Designing a minibinder against a nuclear transport factor 2 family protein

An exposed strand edge flanked by arginines poses an awkward chemical problem. Its backbone groups and charged side chains are already well served by water, and a binder has to compensate for the water it displaces. Here that surface belongs to a nuclear transport factor 2 family protein from Pseudomonadota, and the binder has 78 residues. All structures and effects below are computed predictions, plausible but untested by experiment.

Target sequence: MTAMDFRNLLLLRLEIEALNSEFAYLIDHDQSERVADLFTVDGVYGRSTGGRSVGREAIRNSYSLRKDNGPRTARHIFSNLRLTPLDDGRVGGSCVLTLFAKDGLPPHPADPMVVADYDDIYECGDDGRWRFKERIITWIFVREGASSPLALGAGQEKR

Starting binder: MRFETLEDLFDKIRELAENGEIDPLDGEEAMDEFSKQDEDGYYEKHEKKERGRDVFQFEYIERDTGKVPFYVPVLIKR

The predicted pose of the binder on its target:
């Protein structure tokens, strides 16, 4: 790998980190309706063992359903970003999400609600902007009582 | 296979769970996911591979566009 190739990979990483930071910011600061704009037109968002929303409108609608529960405090913390350029010019990626979330106003106890893996495909549009082509979340650790594998956790007080 | 209503889709999901073709908990989750959609369309079941796994892919299809804005993959038990 040449020095120029290495620098290009660093710039790619920074752009993907900025995208993930924006994803977290929009959700954590009451702008979750804008998250869909971070996806490609035909983007897919969902859980490994659950429903998949296809396209920006479906993704936007999925975040609108979350708004019913009154004030919510959340912080999405991403770590361990790993990127793999793909043969078609897209980029595969994974990272770890540590999610603190509770209904009501802060402060809250400092225990995470979920630790999860994101498995992503990133795509650069004609406008030069990187977006999620696919983002699939797999729950790895779930705080007892936060949600249920039976999708009861996807009810009004859960995702 | 095509289903015109949620109840027809749910009947099929329950049948697959009763027959041991899918985990009953996964079937309940799929039905719950579809219950949350406000939909004017129809449904299909397909058998597909997703990330090296055999799945039933249950799809919602919009009548006016033919688009699939939502789907649920459910692992096939072996």
């Amino acid at each position: 790998m040449t020095a120029m190739d290495f620098r290009n990979l660093l710039l790619l990483r920074l752009e993907i980190e900025a995208l993930n930071s924006e994803f977290a910011y929009l959700i954590d600061h009451d702008q979750s309706e804008r998250v869909a704009d971070l996806f490609t037109v035909d983007g897919v968002y969902g859980r490994s063992t659950g429903g998949r929303s296809v396209g920006r409108e479906a993704i936007r609608n999925s975040y609108s359903l979350r708004k019913d529960n009154g004030p919510r405090t959340a912080r999405h913390i991403f770590s361990n970003l790993r990127l793999t350029p793909l043969d078609d010019g897209r980029v595969g990626g994974s990272c770890v999400l540590t999610l603190f979330a509770k209904d009501g106003l802060p402060p809250h106890p400092a225990d995470p609600m979920v630790v999860a893996d994101y498995d992503d495909i990133y795509e650069c549009g004609d406008d030069g902007r990187w977006r999620f082509k696919e983002r699939i979340i797999t729950w790895i650790f779930v705080r007892e009582g936060a949600s249920s594998p039976l999708a009861l956790g996807a009810g009004q007080e859960k995702r | 296979m095509r289903f015109e209503t949620l109840e027809d889709l749910f009947d099929k999901i329950r049948e697959l769970a009763e027959n041991g073709e899918i985990d009953p908990l996964d079937g309940e989750e799929a039905m719950d996911e579809f219950s949350k959609q406000d939909e004017d369309g129809y449904y299909e079941k397909h058998e597909k591979k997703e990330r090296g796994r055999d799945v039933f892919q249950f799809e919602y299809i919009e009548r006016d566009t033919g688009k699939v804005p939502f789907y649920v993959p459910v692992l096939i038990k072996r």

At the outset, the binder's fourth strand pairs with the target, P69 bonding backbone to backbone with target V54 and Y71 with target R52. Binder F70, Y71 and P73 lie against that arginine, and binder E50 forms a salt bridge with it. Binder E29 and E33 pair with target R47, and binder R51 with target E134. Each variant is built on the working design, the best sequence so far, and compared with it.

The predicted effect of D32→I on binding is a large reduction. Binder D32, in the second helix, has no lasting contact with the target, yet the variant cannot be placed reliably. The contacts do not explain this loss, and the aspartate stays.

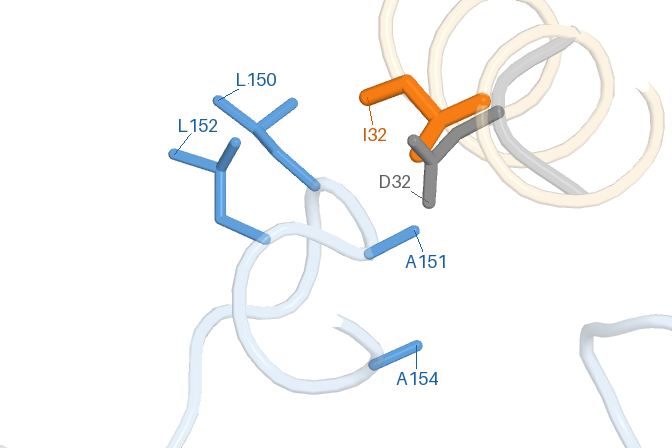
D32→I overlaid on the earlier pose, with the old side chain gray, the new one orange, and target L150, A151, L152 and A154 blue. In every panel, a dashed line is a polar contact in that particular model; the discussion ignores those that don't recur across predictions.

With K36→L, R53→N and Y71→D, predicted binding is greatly diminished, and no dependable pose emerges. Binder K36 has no steady partner, and binder R53 only sits near the like charge of target R52. Binder Y71, however, covers target R52 and V54, which a short, charged aspartate could hardly do. That is a plausible cause, though the replacements cannot be separated. None is kept.

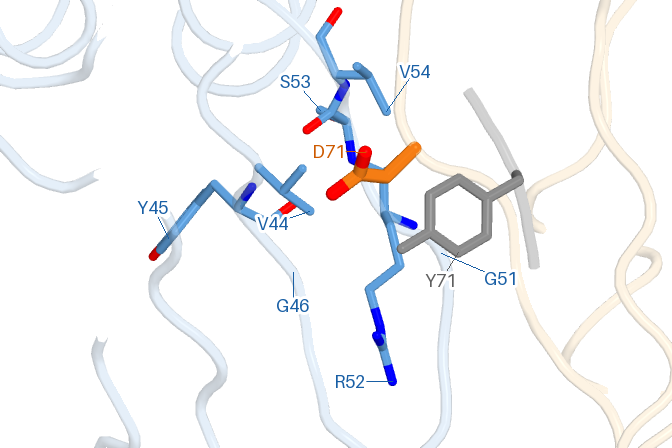
Y71→D overlaid on the earlier pose, beside target V44, R52 and V54.

When Q57→R, P69→V and P73→I are introduced, modelled binding improves. Binder position 57 still has no steady contact, and V69 keeps the backbone bond to target V54. Binder I73 rests on target R52 as proline does, but also reaches T49 and bonds to the G50 backbone. Unlike proline, isoleucine has a backbone NH, so extended strand pairing may contribute. Binder R53 also gains hydrogen bonds to target S48, and binder Y71 to target R52. All three replacements enter the working design.

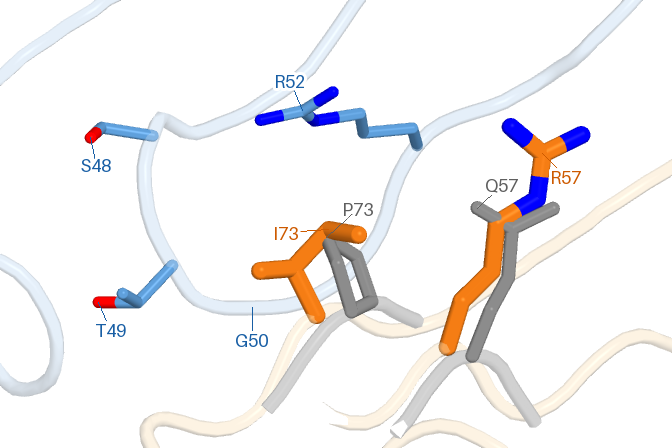
P73→I and Q57→R, with target S48, T49, G50 and R52.

The replacement E33→D is computed to be about neutral for binding. The shorter acid on the second helix keeps the salt bridge to target R47 and adds a hydrogen bond to the target G51 backbone, while binder R53 loses its bond to the target S48 side chain. These shifts may offset each other. E33 stays.

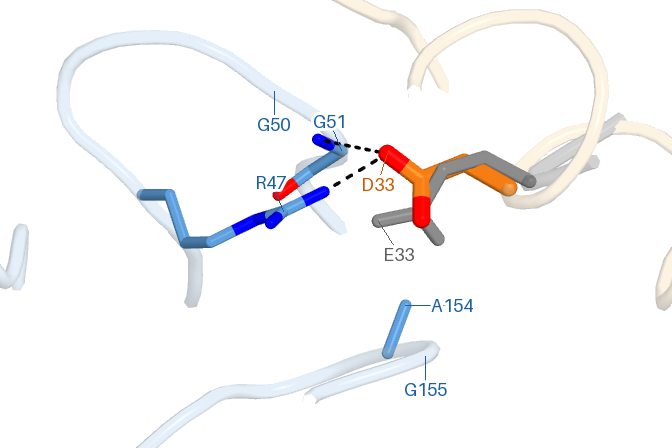
E33→D near target R47, G50 and G51.

Relative to the working design, a variant with L25→I, R53→Q and V69→I is expected to bind far worse. Binder position 25 has no steady contact either way, and I69 retains the backbone bond to target V54. Glutamine at binder position 53, in the third strand, gives up the hydrogen bonds to target S48, making it the most visible suspect. The set is dropped.

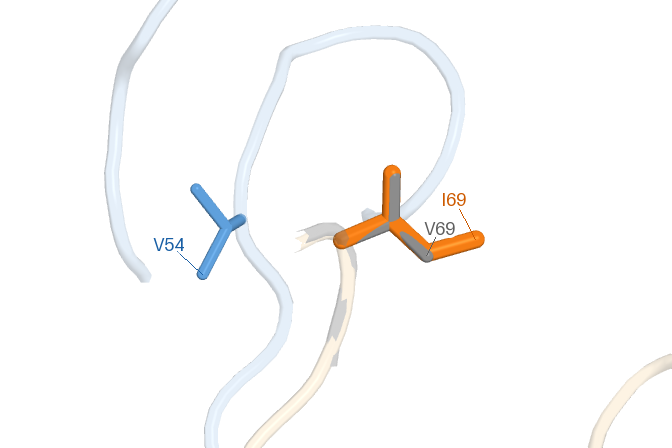
V69→I beside target V54.

The computed effect of E50→D is an improvement in binding. Either acid on the binder's second strand forms a salt bridge with target R52, but with aspartate the neighbouring binder R51 also settles against target D119. Being one methylene shorter, aspartate may hold the same charge pair in a better geometry. D50 is carried forward.

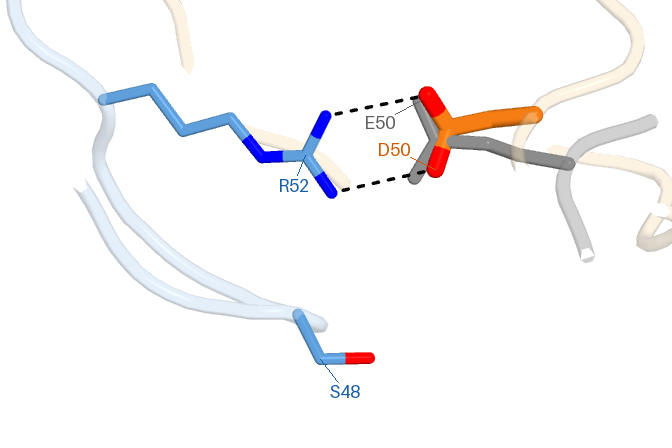
E50→D with target S48 and R52.

In the I73→Y variant, predicted binding is sharply diminished. Tyrosine preserves the backbone bond to target G50 and the contact with R52, but no longer lies against target T49. A compact aliphatic group seems to fit beside this loop better than a long aromatic one, and intact backbone pairing appears insufficient by itself. I73 remains.

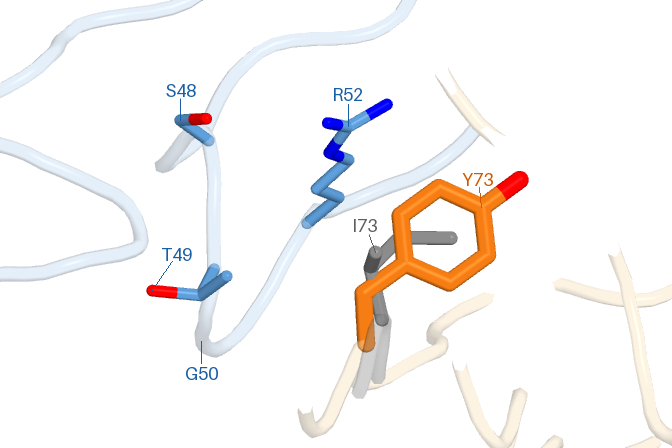
I73→Y among target T49, G50 and R52.

When R53→Y is introduced, modelled binding declines. Removing a positive charge near target R52 might look helpful, but the binder's arginine also donates hydrogen bonds to the side chain and backbone of target S48, whereas tyrosine finds no lasting partner. The arginine apparently contributes more than the repulsion costs, and it is retained.

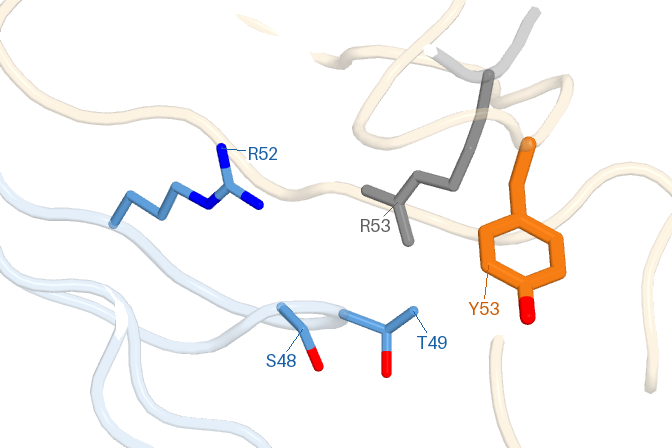
R53→Y near target S48, T49 and R52.

The combination of R53→N, I73→H and L75→H is predicted to be strongly unfavorable. Binder N53 loses hold of target S48. Binder H73 touches and hydrogen-bonds to target R52 but lacks the contacts with T49 and G50, while binder H75 still rests on target T49. A looser grip on this target loop is a reasonable explanation, without singling out one replacement. The working design is unchanged.

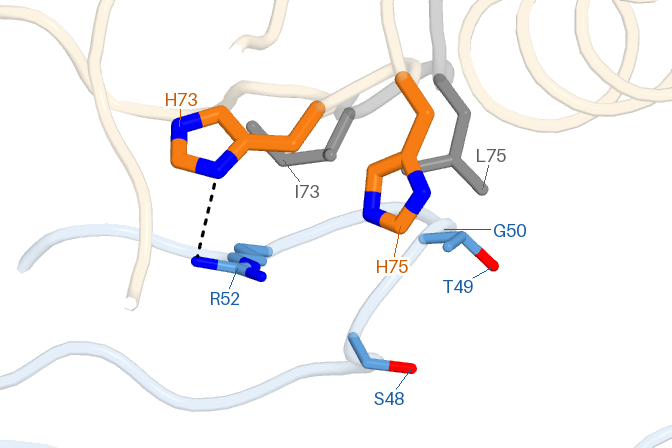
I73→H and L75→H, with target T49, G50 and R52.

Compared with the working design, L75→T is predicted to bind much worse. Leucine on the binder's fourth strand lies against target T49, which the smaller, more polar threonine only grazes. Binder R53 also shifts a hydrogen bond from target S48 to T49. Nonpolar cover for T49 may be what is missing, and the replacement is discarded.

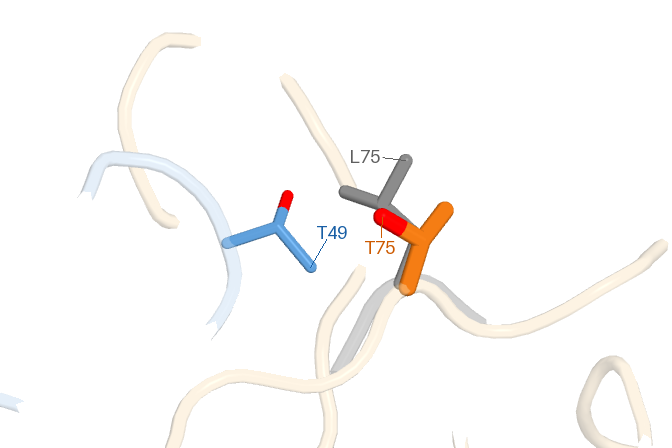
L75→T beside target T49.

The expected effect of R51→I on binding is roughly neutral. This binder loop arginine lies against target D119 and forms a salt bridge with it, but is also near the positive target R52. Isoleucine rests on target S48 instead, and binder R53 loses its hydrogen bonds there. New packing and reduced repulsion may balance the losses, so those polar contacts do not look indispensable. R51 stays.

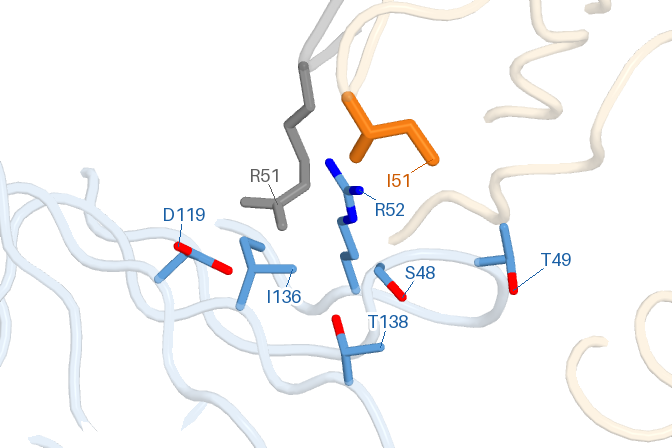
R51→I with target S48, R52, D119 and I136.

With E33→K, V69→S and F70→L, predicted binding is essentially preserved. Binder K33 gives up the salt bridge to target R47 and leans on G51, while binder S69 keeps the backbone bond to target V54. Binder L70 only brushes target R52, S53 and V54, where phenylalanine lies against G51 and R52. Unless the changes compensate for one another, neither that acid nor that ring is essential. None is adopted.

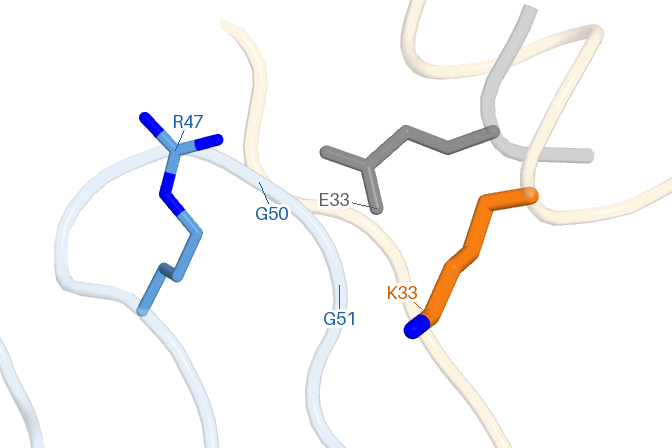
E33→K near target R47, G50 and G51.

When R51→L, F70→Y and Y71→I are introduced, modelled binding declines steeply, leaving no trustworthy pose. Binder positions 51 and 70 have each tolerated an aliphatic residue, so suspicion falls on Y71. Isoleucine could not reproduce its side-chain hydrogen bond to target R52 or its broad face over R52 and V54. This remains an inference, and all three are set aside.

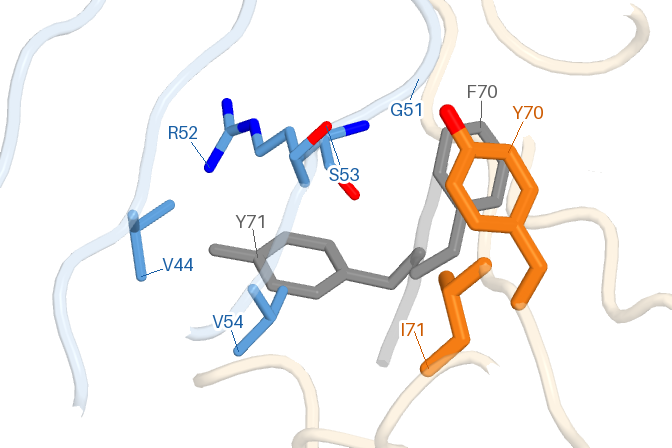
Y71→I and F70→Y overlaid on the earlier pose, with target G51, R52 and V54.

The replacement D50→Y is computed to be highly unfavorable. Tyrosine touches target S48 and R52 and even hydrogen-bonds to the latter, but the salt bridge is gone. Binder R53 also loses its bonds to target S48, and binder R51 its packing against target D119. A bulky neutral ring probably both leaves the target's charge unanswered and disturbs its neighbours. D50 is kept.

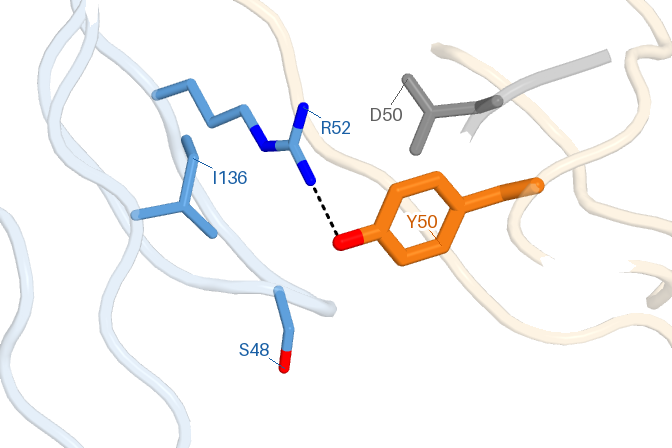
D50→Y with target S48, R52 and I136.

Relative to the working design, a variant with E33→D, V69→T and L75→P is predicted to bind better. Each position keeps its target partners: R47 and G51 for D33, the V54 backbone for T69, and T49 for P75. Binder R53 moves a hydrogen bond from target S48 to T49, and binder I73 loses contact with T49. These contacts do not readily explain the gain. Threonine suits strands and proline restricts backbone motion, but neither effect is isolated here. All three join the working design.

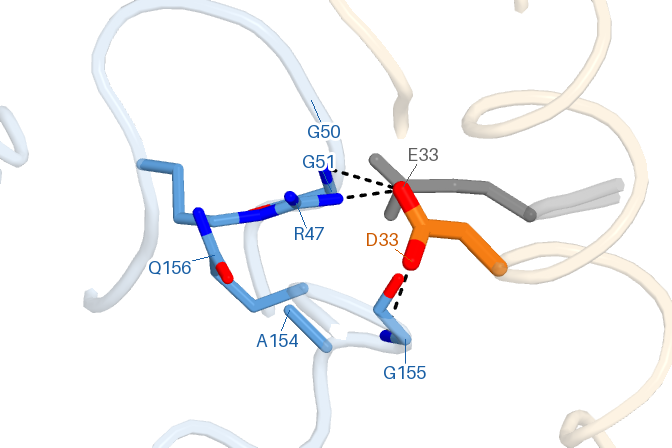
E33→D with target R47, G51, G155 and Q156.

The predicted effect of Q37→S is about neutral. Neither side chain in this binder loop holds a steady contact with the target. Binder Y71 picks up a contact with target V44 without evident benefit, and Q37 remains.

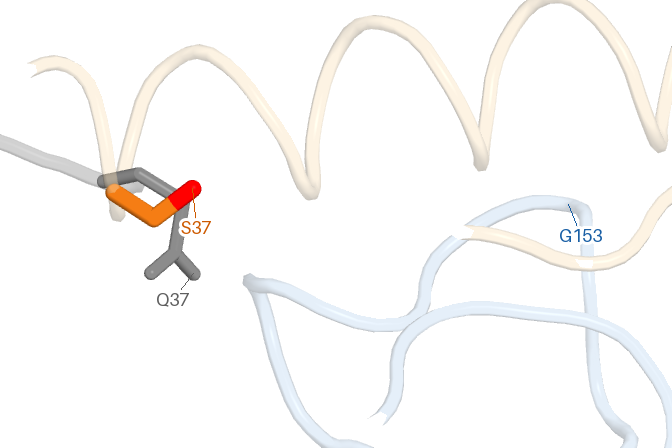
Q37→S near target G153.

With T69→V, Y71→P and I73→P, expected binding is severely diminished, and the binder has no reliable placement. Binder V69 and P73 have both appeared in paired strands, which points toward Y71→P. Proline there removes the aromatic ring and the backbone NH available for pairing with target R52, while P73 may forfeit the bond to target G50. The variant is dropped.

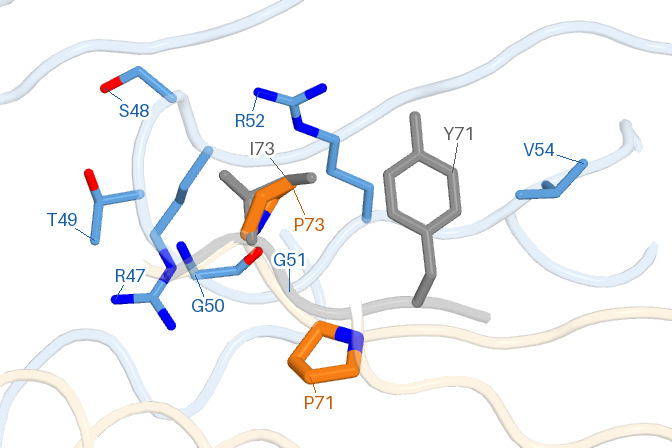
Y71→P and I73→P overlaid on the earlier pose, along target G50, G51, R52 and V54.

When D50→E, Y71→P and I73→R are introduced, predicted binding falls a long way, again without a credible pose. All three binder positions contact target R52 in the working design. Glutamate restores the less favored acid, proline probably interrupts strand pairing, and arginine would bring a like charge close. Any of these could contribute, and none is kept.

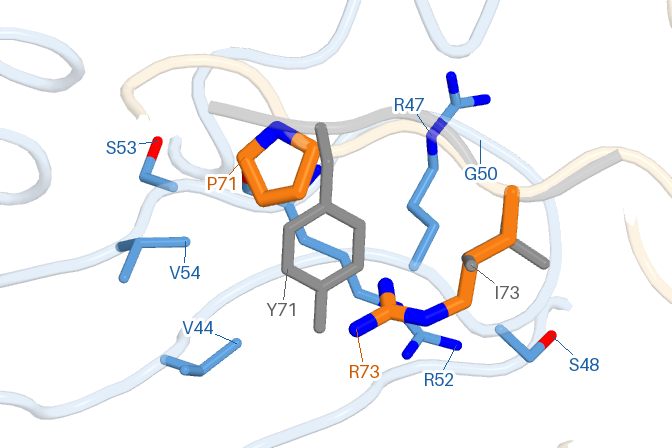
I73→R and Y71→P overlaid on the earlier pose, near target S48, G50, R52 and V54.

The combination of D50→L, R51→Y and V68→A is modelled as very unfavorable, and its position on the target is uncertain. Leucine cannot replace the salt bridge from binder D50 to target R52. Binder R51, here resting on target D119 and I136, has proved replaceable once, and binder V68 only skims target V54. Losing the acid is therefore the likeliest cause, though unproven. The variant is set aside.

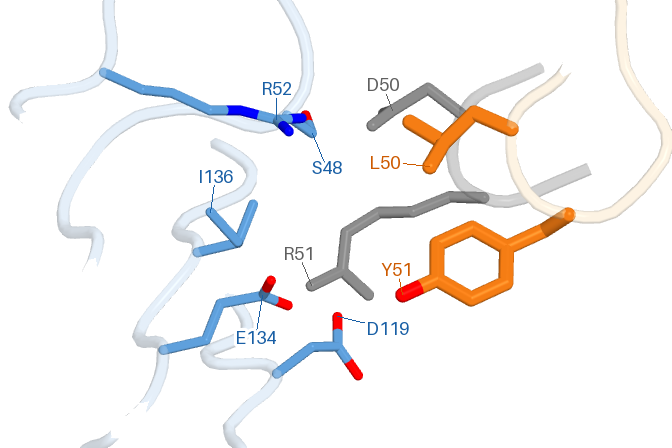
R51→Y and D50→L overlaid on the earlier pose, with target R52, D119 and I136.

The best design overall carries E33→D, E50→D, Q57→R, P69→T, P73→I and L75→P. It is predicted to bind far better than the starting binder, and its interface is modelled with confidence.

Final binder: MRFETLEDLFDKIRELAENGEIDPLDGEEAMDDFSKQDEDGYYEKHEKKDRGRDVFRFEYIERDTGKVTFYVIVPIKR

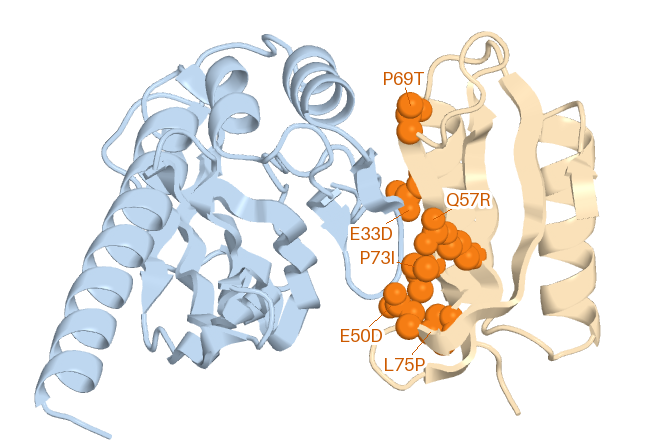
The final complex, with the target pale blue, the binder pale orange, and side chains that differ from the start as orange spheres.

The predictions favor a binder that pairs a strand with the backbone of target G50, R52 and V54 and surrounds the R52 side chain. On the binder, that means a short acid at 50, tyrosine at 71 and isoleucine at 73, although tyrosine 71 is only ever replaced alongside other residues. Against target S48 and T49, they favor arginine at binder position 53 and a nonpolar residue, leucine or proline, at 75.

There appears to be more freedom at binder position 69, which binds through its backbone, and at 33, 37, 51 and 70. Acids at binder positions 29 and 33 complement target R47, though the one at 33 seems dispensable. The predictions argue against proline or other non-aromatic residues at 71, aromatic or positive side chains at 73, threonine at 75, and removal of the acid at 50 or the arginine at 53. They also disfavor isoleucine at 32, a reminder that a residue can matter without any steady contact with the target.